# Mutating a minibinder against ubiquitin-conjugating enzyme E2 C

Target, ubiquitin-conjugating enzyme E2 C: MAQNFNPFVEQVPENVKQAESSKKVSNDNHAVTKRLHKELMTLMMSEDKSISAFPEGDNLFKWVGTIMGPKDTVYESLKYKLSLQFPNSYPYAAPVVKFITPCFHPNVDTSGNICLDILKEKWSALYDVRTILLSIQALLGEPNTRSPLNTTAADKWKKKEEYKKLVLESYKEV

Starting 75-residue minibinder: MSEDAIIDFQLEKVKDAMKFFKLLKENGYGGDDDDDDDDSYFSEDFIEKALKSLEKQYRKLKKERRRRRRRRRRQ

Modelled complex:
Amino acid sequence: MAQNFNPFVEQVPENVKQAESSKKVSNDNHAVTKRLHKELMTLMMSEDKSISAFPEGDNLFKWVGTIMGPKDTVYESLKYKLSLQFPNSYPYAAPVVKFITPCFHPNVDTSGNICLDILKEKWSALYDVRTILLSIQALLGEPNTRSPLNTTAADKWKKKEEYKKLVLESYKEV
Amino acid sequence: MSEDAIIDFQLEKVKDAMKFFKLLKENGYGGDDDDDDDDSYFSEDFIEKALKSLEKQYRKLKKERRRRRRRRRRQ
């Protein structure tokens, strides 16, 4: 009758798979470095008009990112710097991303920590620095006020003039 | 805002990139304690090509900024 229960892979070269697995484990730092170099080249050569990122000094695993505030938001024309710290398991684990420039926003705390799902439980190895920066830029204009890190900012969000004043008072260009 | 702010942002971006690669060229690589070539993709050839490309971008952006400043003064 039906014999579709045998998903045998009978002629797969096992020595090739074992060698690749062994090499991948021993080369993880090289793979992360290769990935970060590629991302850096892409960002440098891109015509992105509102985001950039570069390693801080001689440390390839720590970058400074820059985003312009989105148009038609209180952040428009403001420039924010962020730190990105990459783990050895990048891109399979998200980098730690924090605001360096003080940012008054419902999902950013006073230490610069950011509450954004793609940096935590929704991280995907398919994401990259560009996606991270664009997502944070979008978050500035579309806060999640249900579970804020900054309750004052969340309470003031709908009071545009007062909110704008607080954003500008908090802002210190770095 | 505008296009002038965007050009200024892009100029800063290119300047930062050039500064980074000049530092790598002067110090070899951007590695940590390891100066072994195995851990770096920043060959001298790559650094040189990147700097050449960035210098071209810089000149184009500065030319565009001068052109836009002249137009604003005429208005």

The binder's first helix lay across the target, with Phe9 against target Ile51 and Met68, and Lys13, Asp16 and Ala17 around target Phe54. Binder loop residues Tyr41 and Phe42 met target His37, and the second helix touched target Met41. Every structure and effect on binding described here was computed, and none was measured.

## The first helix and the loop

The mutant with Lys13 to Val and Gly31 to Val was modelled to bind about as well as the start. Lys13 had hydrogen-bonded to the target's Ser46 backbone, which a valine side chain cannot do, while Gly31 had no stable partner. The mutant could not be placed reliably, so this tolerance went unexplained.

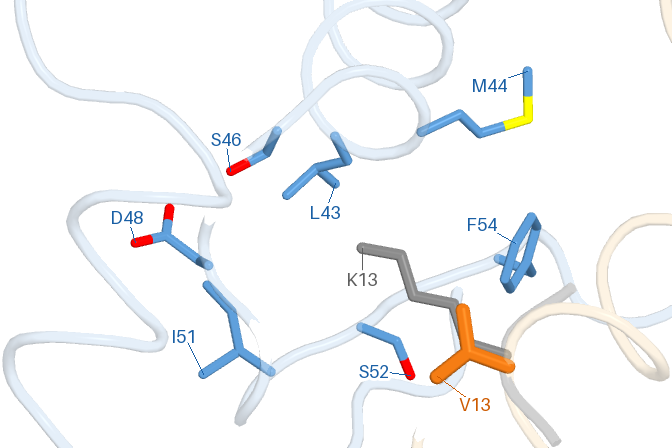
Lys13 to Val near target Ser46, Ser52 and Phe54, with the old side chain gray, the new one orange and target residues blue. Here and below, any dashes link polar atoms that lie close in one sampled model; the description keeps to bonds found in a majority of the models.

Ile6 to Gln with Phe42 to Ala was annotated as roughly neutral for predicted affinity. Gln6 only grazed target Lys49, where isoleucine had packed, and Ala42 lost the contact with target His37. Neither contact seemed essential to the starting design.

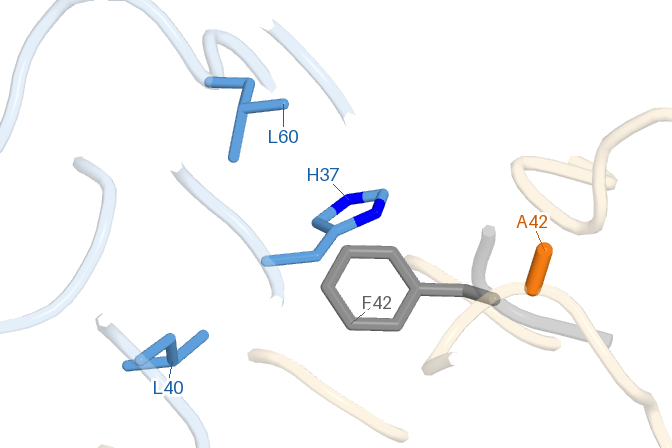
Phe42 to Ala beside target His37, Leu40 and Leu60.

With Gln10 to Tyr and Asp39 to Glu, predicted affinity worsened. The original residues had only brushed target Lys49 and His30, respectively. No dependable binding position emerged for the mutant, and the contacts did not reveal which mutation hurt.

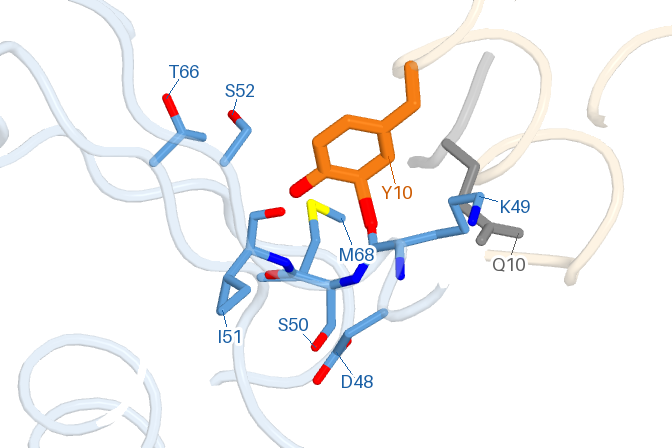
Gln10 to Tyr near target Asp48, Lys49 and Ser50.

Changing Gly30 to Phe and Asp38 to Leu left the modelled hold about the same. Phe30, like the glycine, found no lasting partner. Asp38 had skimmed target His30, whereas Leu38 rested against target His37, and binder Asp37 reached target Lys34. These added loop contacts brought no evident benefit.

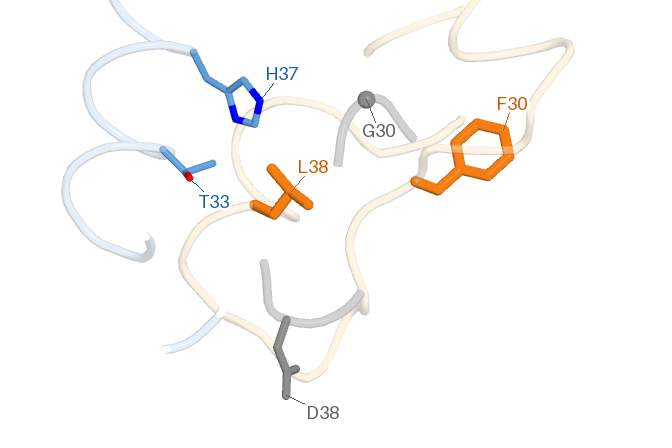
Asp38 to Leu and Gly30 to Phe with target Thr33 and His37, the old binder overlaid on the new pose.

The Phe20 to Leu and Ser40 to Pro mutant, modelled with the target, seemed no different as a binder. The pose shifted, and Leu20 lost the ring's packing against target Leu40 and Pro55. Position 40 stayed at the fringe of target His37.

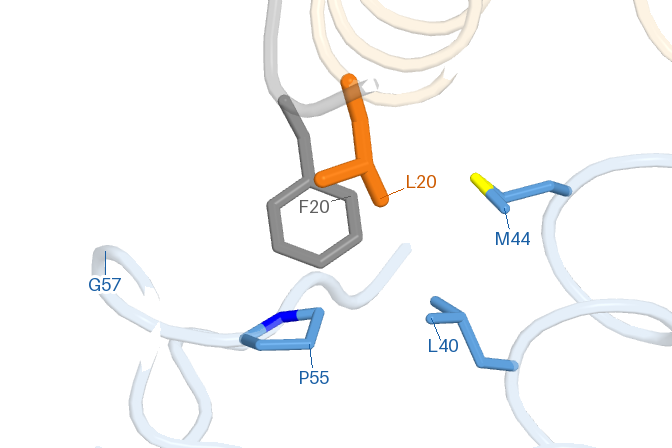
Phe20 to Leu near target Leu40, Met44 and Pro55.

## Both helices and the loop tyrosine

Ala17 to Ile with Leu54 to Ala was predicted to be about affinity-neutral, so the start remained the best design so far. Position 17 traded target Phe54 for Met44, and position 54 had no stable contact either way. Binder Phe20 exchanged target Leu40 for Gly57, while binder Tyr41 gained target Leu60 and Phe61. Gains and losses may have cancelled.

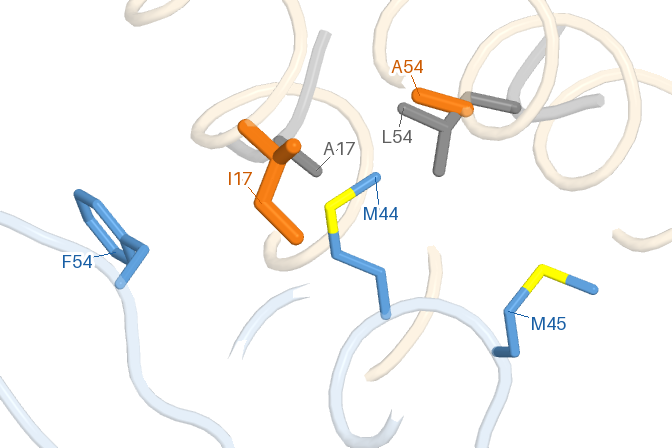
Ala17 to Ile and Leu54 to Ala with target Met44, Met45 and Phe54.

Predicted affinity improved with Asp16 to Glu and Gln57 to Lys, and both mutations were carried forward. Gln57 had lacked a steady partner, but Lys57 lay against target Met45 and hydrogen-bonded to the target backbone at Met45 and Ser46. Lysine suits such a spot, since its carbon chain can cover methionine while its amine reaches carbonyl oxygens.

Position 16, meanwhile, left target Phe54 and the pose shifted. Binder Phe21 picked up Phe54, binder Gln10 bonded to the target's Asp48 backbone, and binder Phe20 moved from target Leu40 and Pro55 to Gly57. Lys57 was a plausible contributor, but neither mutation was tested alone.

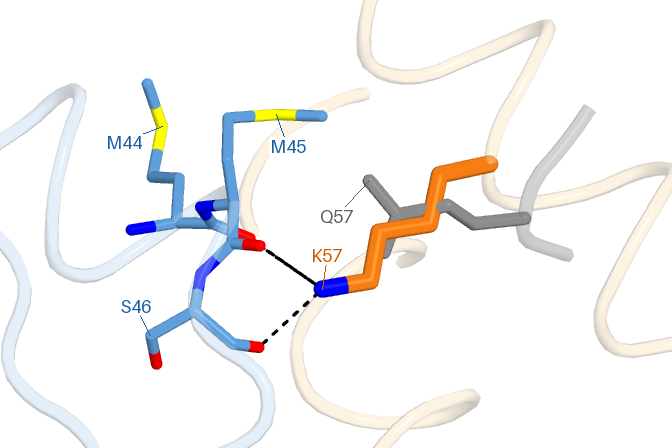
Gln57 to Lys beside target Met44, Met45 and Ser46.

On this new best design so far, Lys13 to Asp and Leu54 to Val loosened the predicted hold. Lys13 had hydrogen-bonded to target Leu43 and Ser46, whereas aspartate, which cannot donate to carbonyls, kept only the packing on target Ser52. Leu54 had rested on target Met44, but the shorter valine scarcely reached Met45. The pose moved, taking binder Ala17 and Phe21 off target Phe54. Either mutation could have contributed.

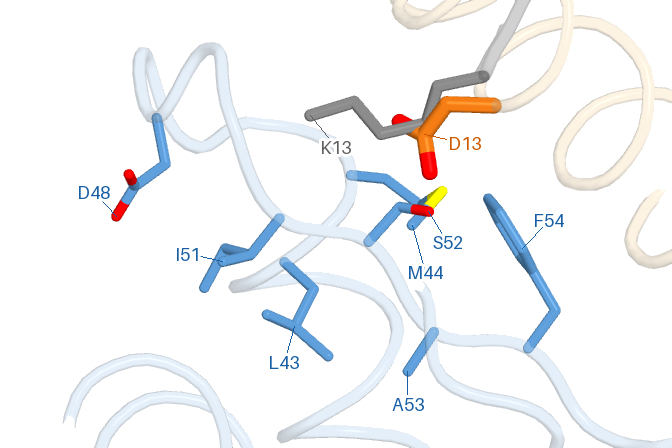
Lys13 to Asp near target Leu43, Asp48 and Ser52.

The Tyr41 to Ala and Lys57 to Glu mutant was modelled as a far weaker binder, with no reliable placement. Tyr41 had packed against target Leu60 and Phe61 and made a backbone hydrogen bond to target His37. Alanine removed the ring, and glutamate could not supply lysine's hydrogen bonds, so two anchors may have failed together.

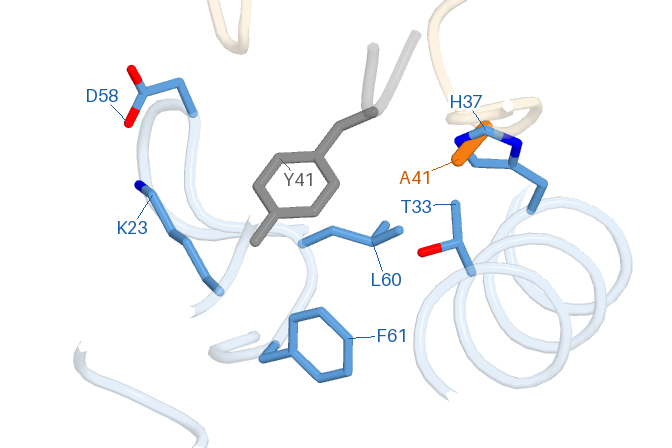
Tyr41 to Ala near target His37, Leu60 and Phe61, the mutant overlaid on the earlier pose.

Ile7 to Val with Phe20 to Tyr was annotated as about neutral for computed affinity and was not kept. Position 7 stayed out of steady contact. In a shifted pose, position 20 swapped target Phe54 and Gly57 for Leu40 and Pro55. Binder Lys13 and Glu16 gained target Phe54, perhaps offsetting contacts lost by binder Phe21 and Tyr41.

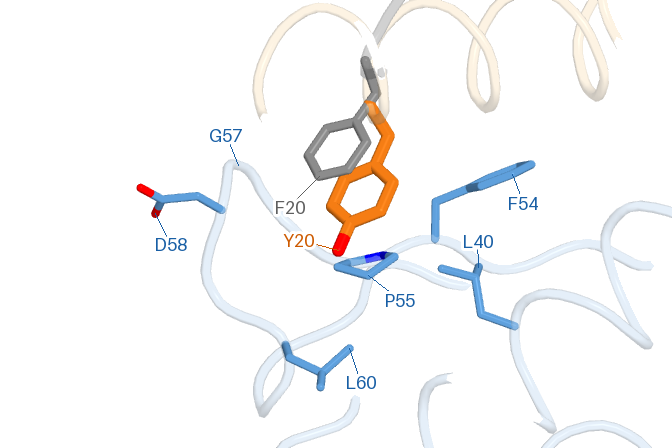
Phe20 to Tyr among target Leu40, Phe54, Pro55 and Gly57.

With Ser53 to Ala and Lys57 to Glu, predicted affinity worsened greatly. Both original residues had touched target Met45, and the mutant's position was uncertain. A second large loss involving Glu57 suggested that negative charge was unwelcome beside the target's carbonyls and acidic Glu47, although the accompanying mutations could not be cleared.

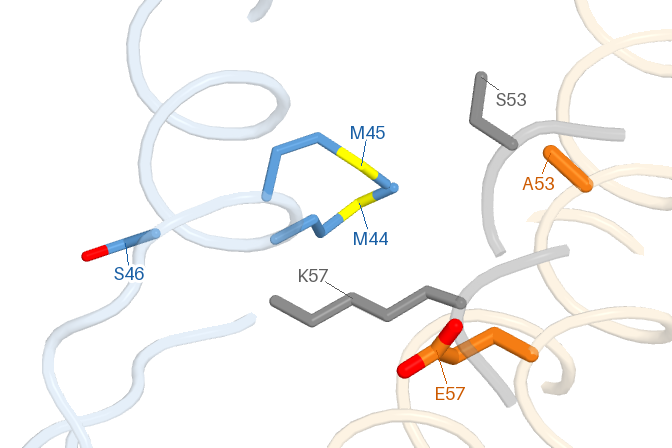
Lys57 to Glu and Ser53 to Ala beside target Met44, Met45 and Ser46.

Changing Lys13 to Ile and Tyr41 to Pro made the modelled hold far looser and left no trustworthy pose. Isoleucine lacked the amine that had bonded to target Leu43 and Ser46, and proline lacked the aromatic ring that had covered target Leu60 and Phe61. Since Val13 had been tolerated in the starting design, the loss could not simply be blamed on removing lysine.

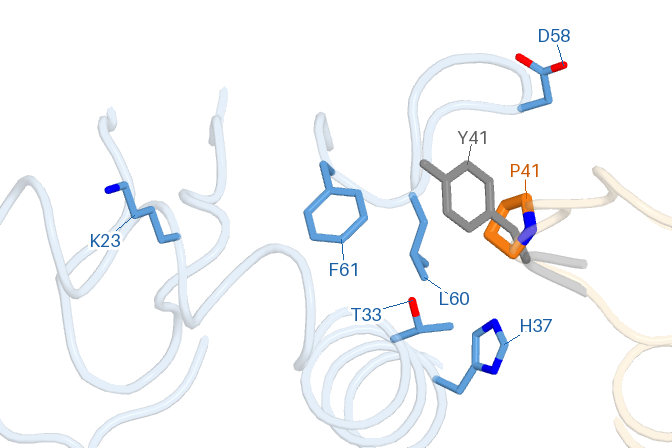
Tyr41 to Pro near target His37, Leu60 and Phe61.

## The amino terminus and the loop

The Ser2 to Phe and Phe42 to Pro mutant was modelled as a far stronger binder and became the best design so far. Ser2 had made no lasting contact, whereas Phe2 lay against target Lys71 and Glu76, whose carbon chains can support a ring despite their charged tips. Position 42 left target His37, Leu40 and Leu60 for Met41, and the binder took a different pose. The new ring may have anchored the helix end while proline reshaped the loop, but their shares could not be separated.

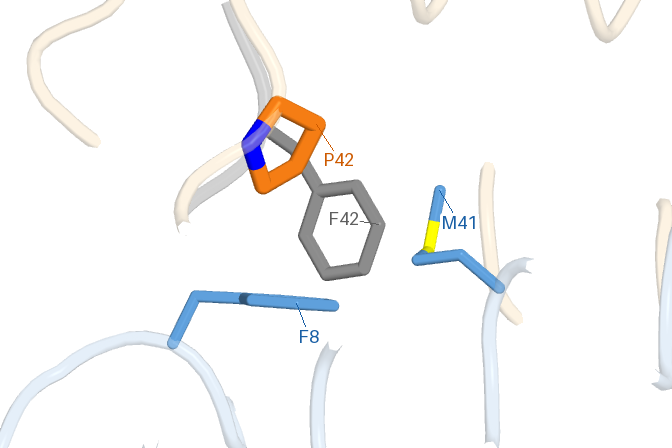
Phe42 to Pro with target Phe8 and Met41, the old binder overlaid on the new pose.

Ile6 to Glu with Tyr41 to Leu was predicted to be strongly affinity-reducing. Position 6 still met target Lys49 and Met68, and position 41 still met target His37, so their contacts explained little. However, binder Glu3 lost its salt bridge to target Lys71, and binder Lys13 exchanged a bond to the target backbone at Ile51 for one at Ser46. Placing a charge against Met68 may also have been costly.

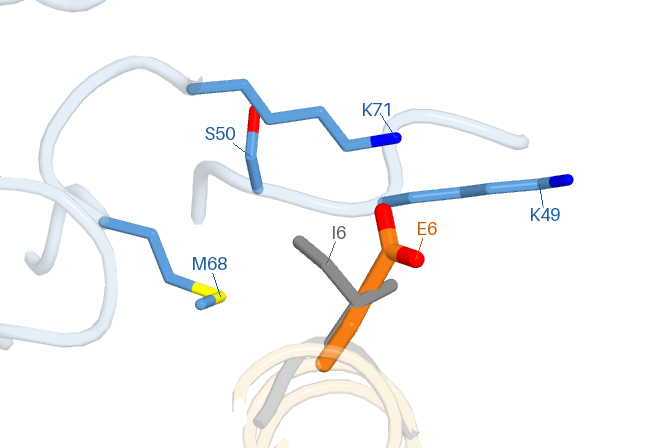
Ile6 to Glu near target Lys49, Met68 and Lys71.

Computed affinity worsened sharply with Phe2 to Glu and Ile6 to Gln. Glu2 hydrogen-bonded to target Ser77 but put a like charge beside target Glu76, where the ring had packed. Gln6 bonded to the target's Lys49 backbone but gave up target Met68. Binder Glu3 again lost its salt bridge, though binder Glu12 gained one with target Lys79. The new polar bonds apparently did not repay the repulsion and lost packing. Gln6 had been tolerated earlier, which cast suspicion on Glu2, but that was in another pose.

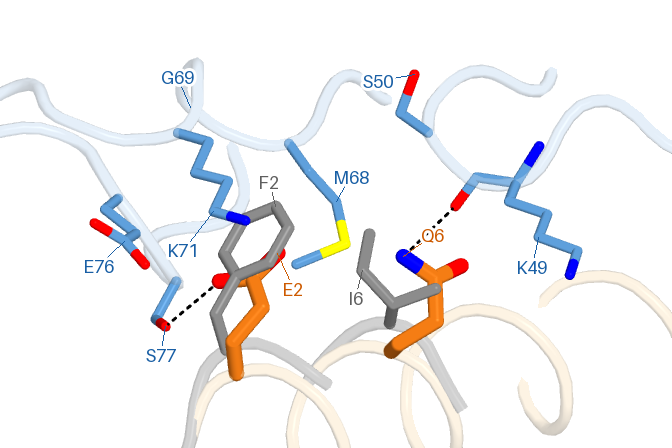
Phe2 to Glu and Ile6 to Gln with target Lys49, Met68, Glu76 and Ser77.

## The whole interface

The best design overall carried Ser2 to Phe, Asp16 to Glu, Phe42 to Pro and Gln57 to Lys. It was predicted to bind far better than the start, with a confidently modelled interface.

Final sequence: MFEDAIIDFQLEKVKEAMKFFKLLKENGYGGDDDDDDDDSYPSEDFIEKALKSLEKKYRKLKKERRRRRRRRRRQ

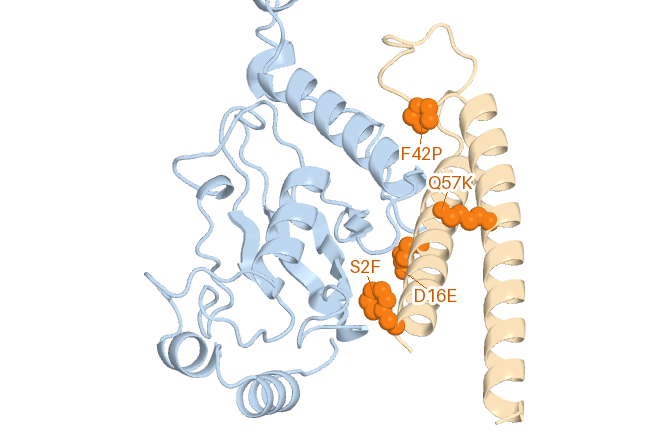
The final complex, with the target pale blue, the binder pale orange and side chains that differ from the start as orange spheres.

The predictions favored a first helix with a largely hydrophobic face. Binder Phe2 lay on target Lys71 and Glu76, and binder Ile6 and the never-mutated Phe9 on target Lys49 and Met68. Binder Ala17, Phe20 and Phe21, helped by Pro42 and Leu54, covered the target patch of Leu40, Met41, Met44, Met45 and Phe54. Position 20 tolerated leucine or tyrosine in earlier poses.

Around this packing, the predictions favored binder Lys13 donating hydrogen bonds to the target backbone, binder Lys57 paired with target Glu47, binder Glu3 paired with target Lys71, and aromatic binder Tyr41 against target His37. They disfavored acidic side chains at binder positions 2, 6, 13 and 57, and every mutant that replaced Tyr41. Because all mutations came in pairs, these preferences for single positions remained inferences.